# Shaping a minibinder against YabP

The binder covers a stretch of the bacterial sporulation protein YabP where strands expose greasy side chains and backbone groups available for hydrogen bonding. Beside them, a helix near the target's C-terminus offers another hydrophobic patch. Every structure and binding outcome here is computed rather than measured.

Target sequence: MEEKVRVKRPHRLNMEDRKRIDFTGITDVVSFDPVKVVLESDYGHITIKGEGLHVNRLSVEKGELDLDGRVDSVCYSEAGMKNKQDSFMSRLLR

Starting binder: SLERLRRRILKYVKEGGILSFFREQIKKGAFADEKNLLLNFSLTARIELRKVREVLEAMGVSEEESEEILEEVEEILEEFREKALEAMQ

Predicted structure:
């Protein structure tokens, strides 16, 4: 019952000087490396591309994440994007 | 075989996975202080462990065998964590 009426977490994005990008409403960090970060939210997956990306602050309880680094793009996609073919698995099995 | 998979996982973690990423970031001076380094390492380590567990599950490895391999991965990550903290100084 209660799970069916779950209210989506408010989601916001704020970027400063392409050097810092702050998010709210983040439910998971799917992938994290210096040129590509993939986040999950109630509004889809968020792919951040750039260079030197690293976490400045993370609050799992509040769903907040601050990234530092050069931000080149921010792209939203539907949840459950091409998750199979995990490149990690491909590299491991080669 | 399970032993071959274990060896490949451990080699990947030691040589190419998230630790390779961290070494490069430390060289670039990306982390402001030890707390920032540990925050990023904790996140990175958690993601690495999740990926390893997912591979083990996909390969049909038992829970008991998976936990043994995951413990070995955790030891590698902890050793690197200590080395990374020393490198910040």
């Amino acid at each position: 019952m209660e799970e069916k009426v779950r209210v989506k977490r408010p989601h916001r994005l704020n970027m400063e000087d392409r050097k810092r990008i702050d998010f709210t409403g983040i439910t998971d960090v799917v992938s994290f490396d210096p040129v590509k970060v993939v986040l999950e939210s109630d509004y889809g997956h968020i792919t951040i591309k750039g260079e030197g990306l690293h976490v400045n602050r993370l609050s799992v309880e509040k769903g907040e994440l601050d990234l530092d680094g050069r931000v080149d793009s921010v792209c939203y996609s539907e949840a459950g994007m091409k998750n199979k073919q995990d490149s990690f698995m491909s590299r491991l099995l080669r | 075989s399970l032993e071959r998979l274990r060896r490949r996982i451990l080699k990947y973690v030691k040589e190419g996975g998230i630790l390779s990423f961290f070494r490069e970031q430390i060289k670039k001076g990306a982390f402001a202080d030890e707390k920032n380094l540990l925050l990023n390492f904790s996140l990175t380590a958690r993601i690495e462990l999740r990926k390893v567990r997912e591979v083990l599950e996909a390969m049909g490895v038992s829970e008991e065998e998976s936990e043994e391999i995951l413990e070995e991965v955790e030891e590698i990550l902890e050793e690197f964590r200590e080395k990374a903290l020393e490198a910040m100084q």

The binder's third helix lies across the strands, its second helix and the following loop meet target P34 and H54, and its first and third helices touch the target helix. Replacements are always in the binder, and target residues are marked as such.

## The helical patch and the strand face

Q: Suppose we swap in Y12F. Is that an upgrade for binding?

A: No, the prediction is a wash. Without its hydroxyl, this first-helix ring still rests on target F88 and also reaches target L92, while binder Q25 picks up target P34. The added contacts bring no evident benefit, and the starting design remains the current lead.

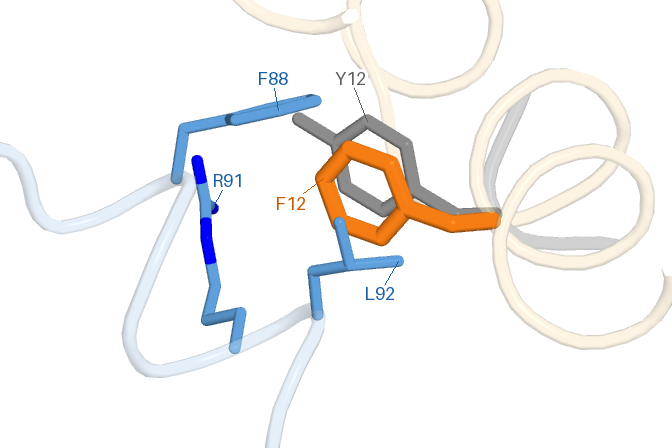
Y12F, with the old side chain gray, the new one orange, and target F88, R91 and L92 blue. Throughout, dashed lines are the polar contacts of just the one model drawn; the text follows the consensus of the predictions, so the two can differ.

Q: What does R8D+L39D do to binding?

A: Decline, predicted to be steep. R8 only grazes the target's tail, but L39, on the third helix, nestles against target V55, R57 and L58. The variant has no reliable modelled placement. Forcing a charge into that largely greasy site is the likely cause, though the replacements are not separated.

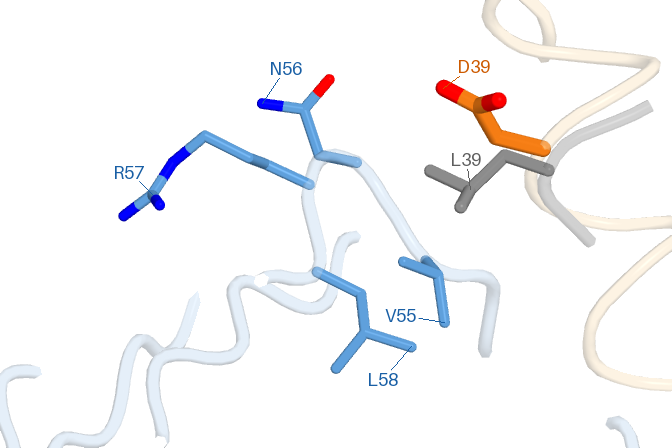
L39D beside target V55, N56, R57 and L58.

Q: Should R8K+R50I count as a gain-of-binding variant?

A: No, it is predicted to lose binding, and its position on the target is uncertain. Lysine preserves the charge at peripheral position 8. Isoleucine, however, can reproduce neither R50's salt bridge to target D28 nor its hydrogen bond to the target V29 backbone, making it the likelier culprit.

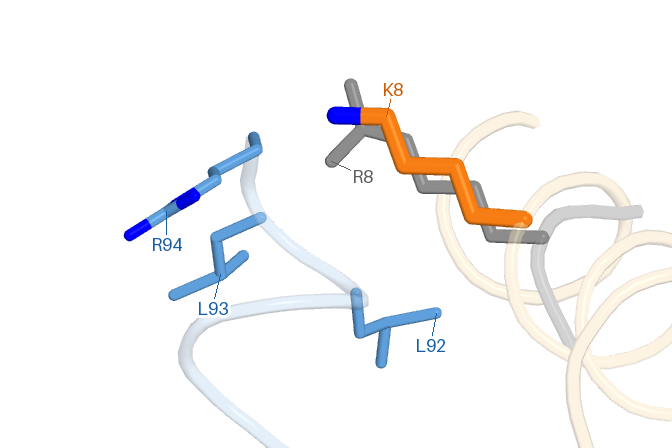
R8K beside target L92, L93 and R94.

## The second helix and the exposed backbone

Q: Does G17E bind more tightly than the current lead?

A: Yes, it is predicted to, and G17E is carried forward. Neither residue makes steady contact with the target, so contacts do not explain the gain. Glutamate favors helices more than glycine does and may steady the second helix.

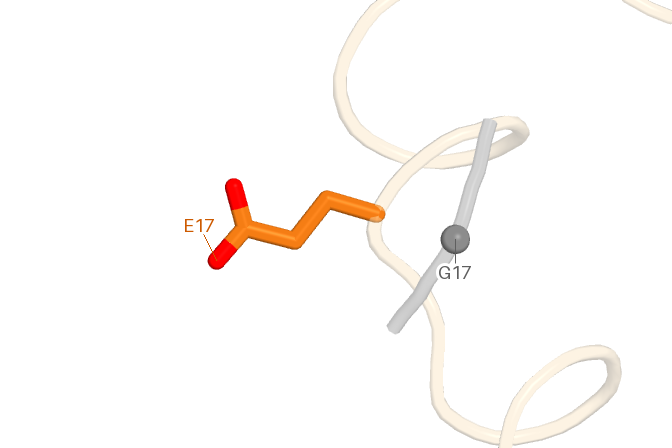
G17E, with the old binder laid onto the new pose and no target residue close enough to draw.

Q: What does N40M do to affinity?

A: It sharply lowers predicted affinity. N40, on the third helix, lies against target H54 and V55 and hydrogen-bonds to the latter's backbone. Methionine is longer and lacks the amide, which may explain why no convincing complex emerges.

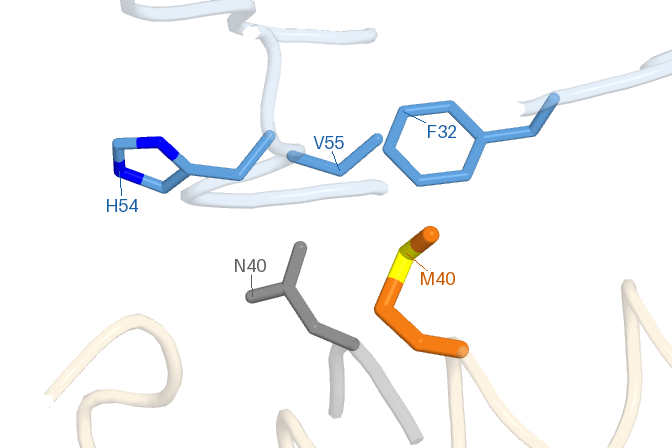
N40M beside target F32, H54 and V55.

Q: Suppose N36H goes in. Would binding get an upgrade?

A: No, a predicted downgrade. One turn from N40, N36 also bonds to the target V55 backbone. Histidine keeps that bond and adds one to target N56, so the contacts leave the loss unexplained. Perhaps the bulkier ring fits less comfortably.

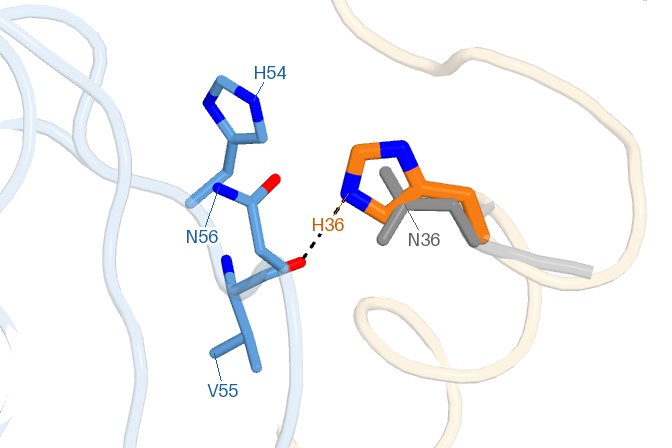
N36H beside target H54, V55 and N56.

## Around target H54 and F88

Q: What verdict describes the effect of Y12F+Q25M on binding?

A: Improvement, predicted to be large, and both replacements join the current lead. F12 gives up tyrosine's hydrogen bond to the target R91 backbone but adds contact with target F88. On the second helix, Q25 touches only target P34, whereas M25 extends to target G52 and H54. Since Y12F alone is neutral in the starting design, methionine's flexible, nonpolar reach is the likelier source.

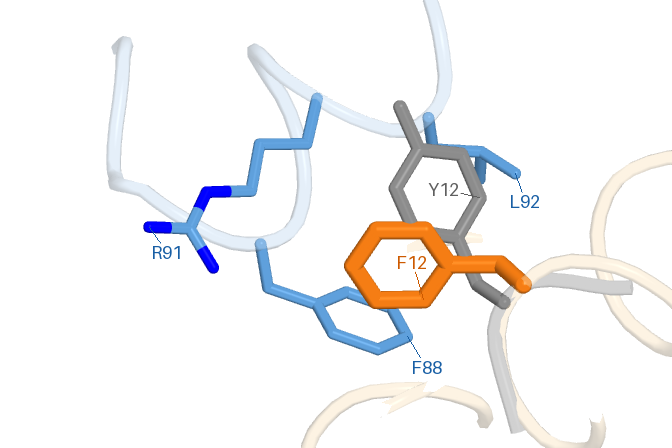
Y12F beside target F88, R91 and L92.

Q: Is F31Q a gain-of-binding variant?

A: No, it suffers a heavy predicted loss. In the binder's loop, F31 leans on target H54, while glutamine finds no lasting partner. Binder A30 also loses its backbone hydrogen bond to that histidine, and M25 leaves target P34 and G52. The ring seems to organize this whole corner.

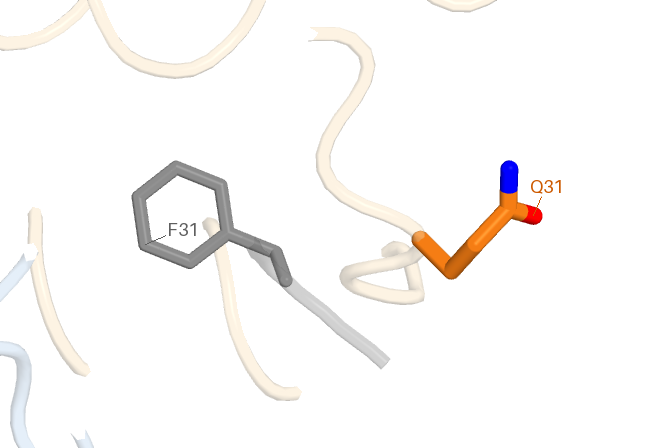
F31Q, with the old binder laid onto the new pose and no target residue near enough to show.

Q: Does F31Y+N40S hold the target more tightly than the current lead?

A: No, predicted binding is far weaker, with no dependable bound arrangement. Tyrosine adds a hydroxyl to the ring that meets target H54, and serine may be too short to replace N40's bond to the target V55 backbone. Either or both could be responsible.

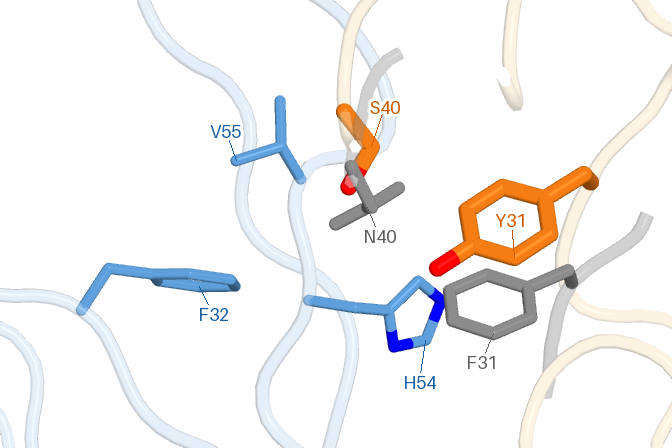
F31Y+N40S beside target F32, H54 and V55.

Q: How does F12D affect affinity?

A: It leaves predicted affinity about the same, so F12 stays. Aspartate abandons the ring's contacts with target F88, R91 and L92, suggesting that this packing contributes little, however snug it looks.

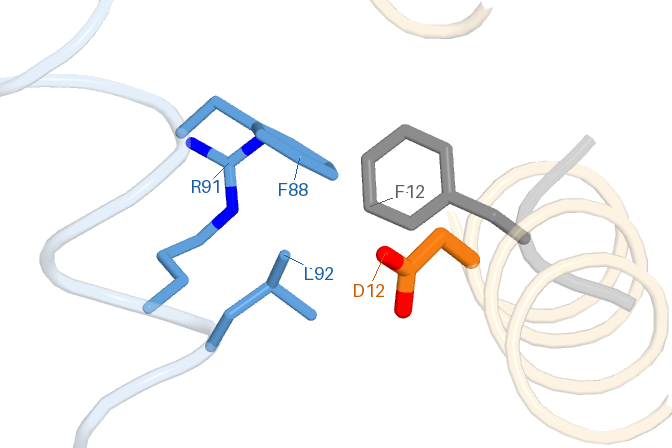
F12D beside target F88, R91 and L92.

## The hydrophobic center and its rim

Q: Suppose we make F21I+L43I. Is that an upgrade?

A: Yes, a predicted upgrade, and both are kept. On the second helix, I21 retains contact with target P34 but drops target D33. On the third, I43 keeps target V29 and F32 and adds target V55 and L58, while binder N40 gains target F32. Isoleucine's branching may suit this hydrophobic surface better, though neither replacement is tested alone.

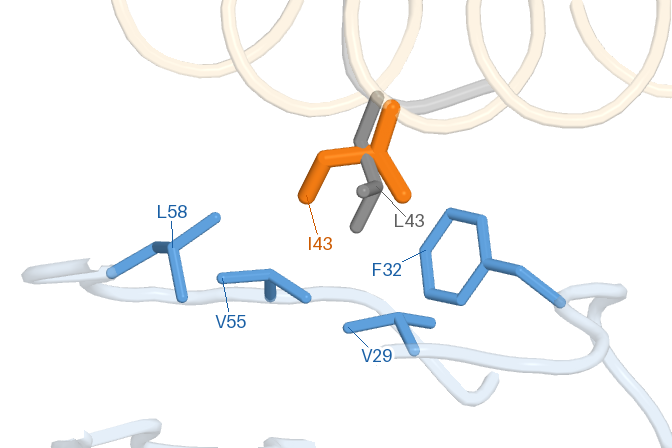
L43I among target V29, F32, V55 and L58.

Q: What is the binding consequence of K51R?

A: None, by prediction, so K51 stays on the third helix. Both side chains lie against target F88. Arginine adds a hydrogen bond to target S31 but approaches the positive charge of target K84, and the effects may cancel.

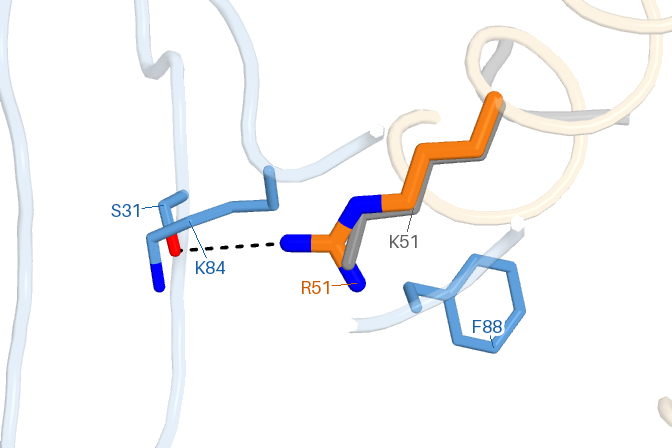
K51R beside target S31, K84 and F88.

Q: Should A30V+R46L be considered a gain of binding?

A: No, it is computed to be neutral and is not kept. In the loop, V30 packs against target H54 in place of A30's backbone hydrogen bond. L46 forfeits a third-helix salt bridge to target D28, while binder M25 and L39 lose touch with target H54 and R57, respectively. These contacts may be minor, or the new packing may compensate.

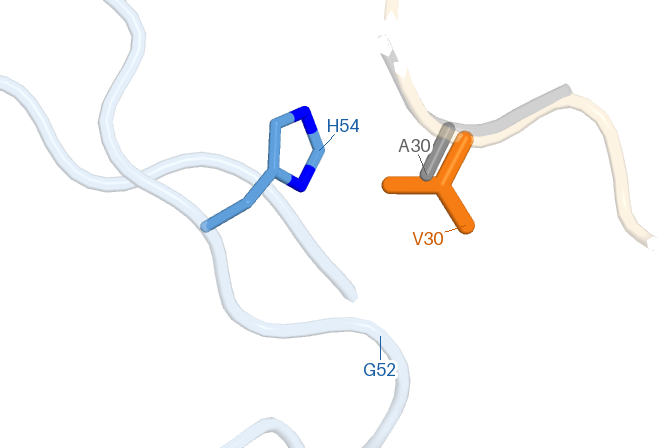
A30V beside target G52 and H54.

Q: Does the reversal F12Y bind more tightly than the current lead?

A: No, modelled binding is essentially unchanged, and F12 remains. Either ring sits against target F88 and L92. This indifference to the hydroxyl strengthens the case that Q25M drives the gain from Y12F+Q25M.

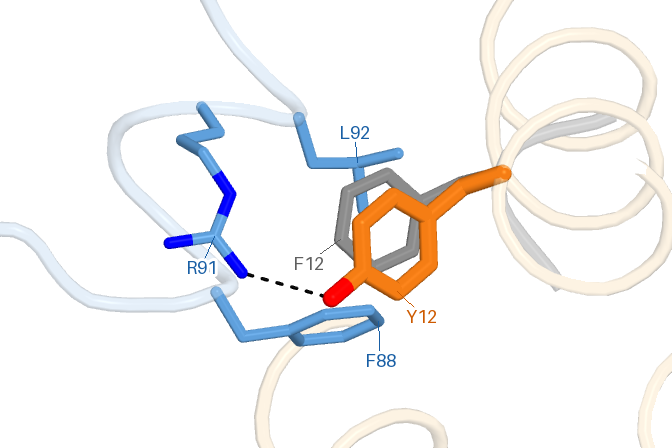
F12Y beside target F88, R91 and L92.

Q: What does R8A do to affinity?

A: It leaves expected affinity unchanged and is not adopted. Arginine and alanine both merely brush target L92. That points further toward L39D and R50I as the causes of the earlier paired losses.

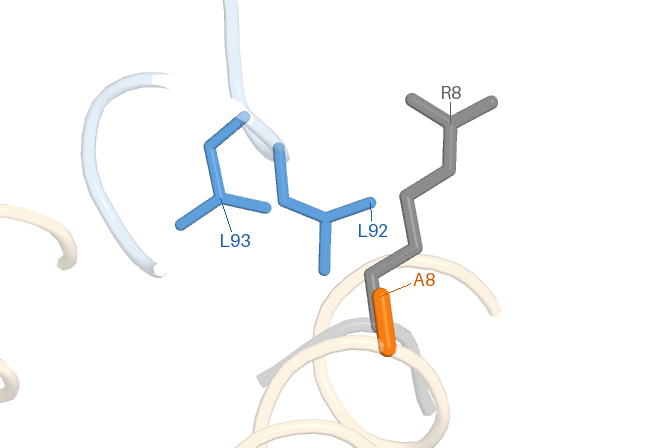
R8A beside target L92 and L93.

Q: Suppose we swap in M25Y+A58L. Would that upgrade binding?

A: No, it is a predicted wash, and the current lead stands. Y25 keeps target P34 and H54, trading target G52 for packing on target L53 and a hydrogen bond to its backbone. Binder A30 gains packing against target H54. On the third helix, L58 just skims target L93, where alanine has no steady partner. The extra contacts yield no clear advantage.

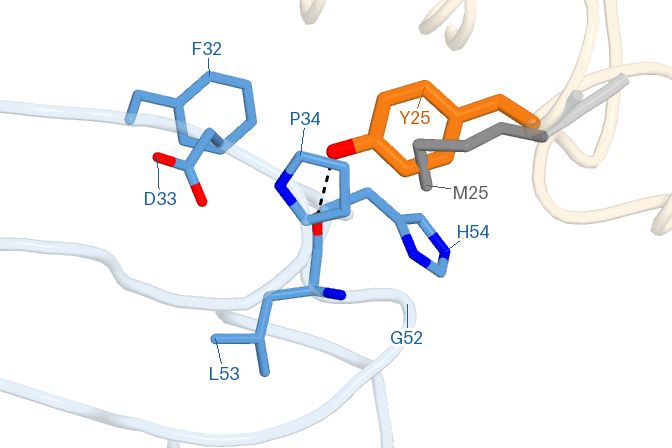
M25Y beside target F32, D33, P34, G52, L53 and H54.

## What YabP wants from a binder

The best design carries Y12F+G17E+F21I+Q25M+L43I. Its interface is modelled with confidence, and it is predicted to bind far better than the start.

Final binder: SLERLRRRILKFVKEGEILSIFREMIKKGAFADEKNLLLNFSITARIELRKVREVLEAMGVSEEESEEILEEVEEILEEFREKALEAMQ

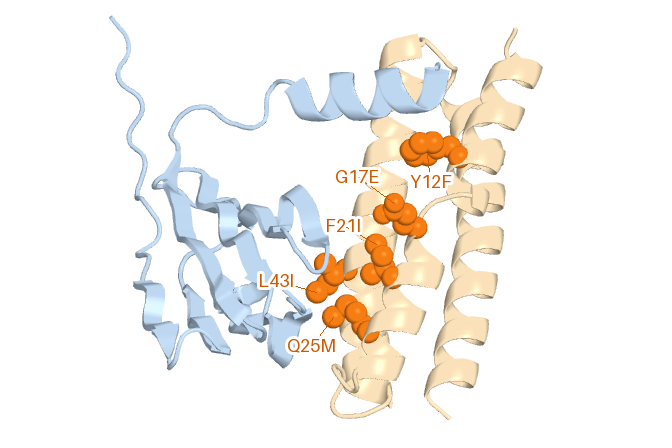
The final complex, with the target pale blue, the binder pale orange, and side chains that differ from the start as orange spheres.

The predictions favor aliphatic side chains on the strand face: binder L39, I43 and the untested I47 cover target V29, F32, V55 and L58. Around them, they favor specific polar partners, with asparagines at 36 and 40 bonding to the target V55 backbone, and probably arginine at 50 for target D28.

Near target P34 and H54, they favor phenylalanine at binder position 31 and a sizeable, mostly nonpolar residue such as methionine at 25. Isoleucine at 21 is favored in combination with I43, and glutamate at 17 helps without steady target contact.

Binder positions 8 and 12, facing the target helix, appear tolerant and offer little predicted gain. The changes to avoid are replacing the backbone-binding asparagines, removing the ring at 31 and, judging from paired trials, putting a negative charge at 39 or a hydrophobic residue at 50.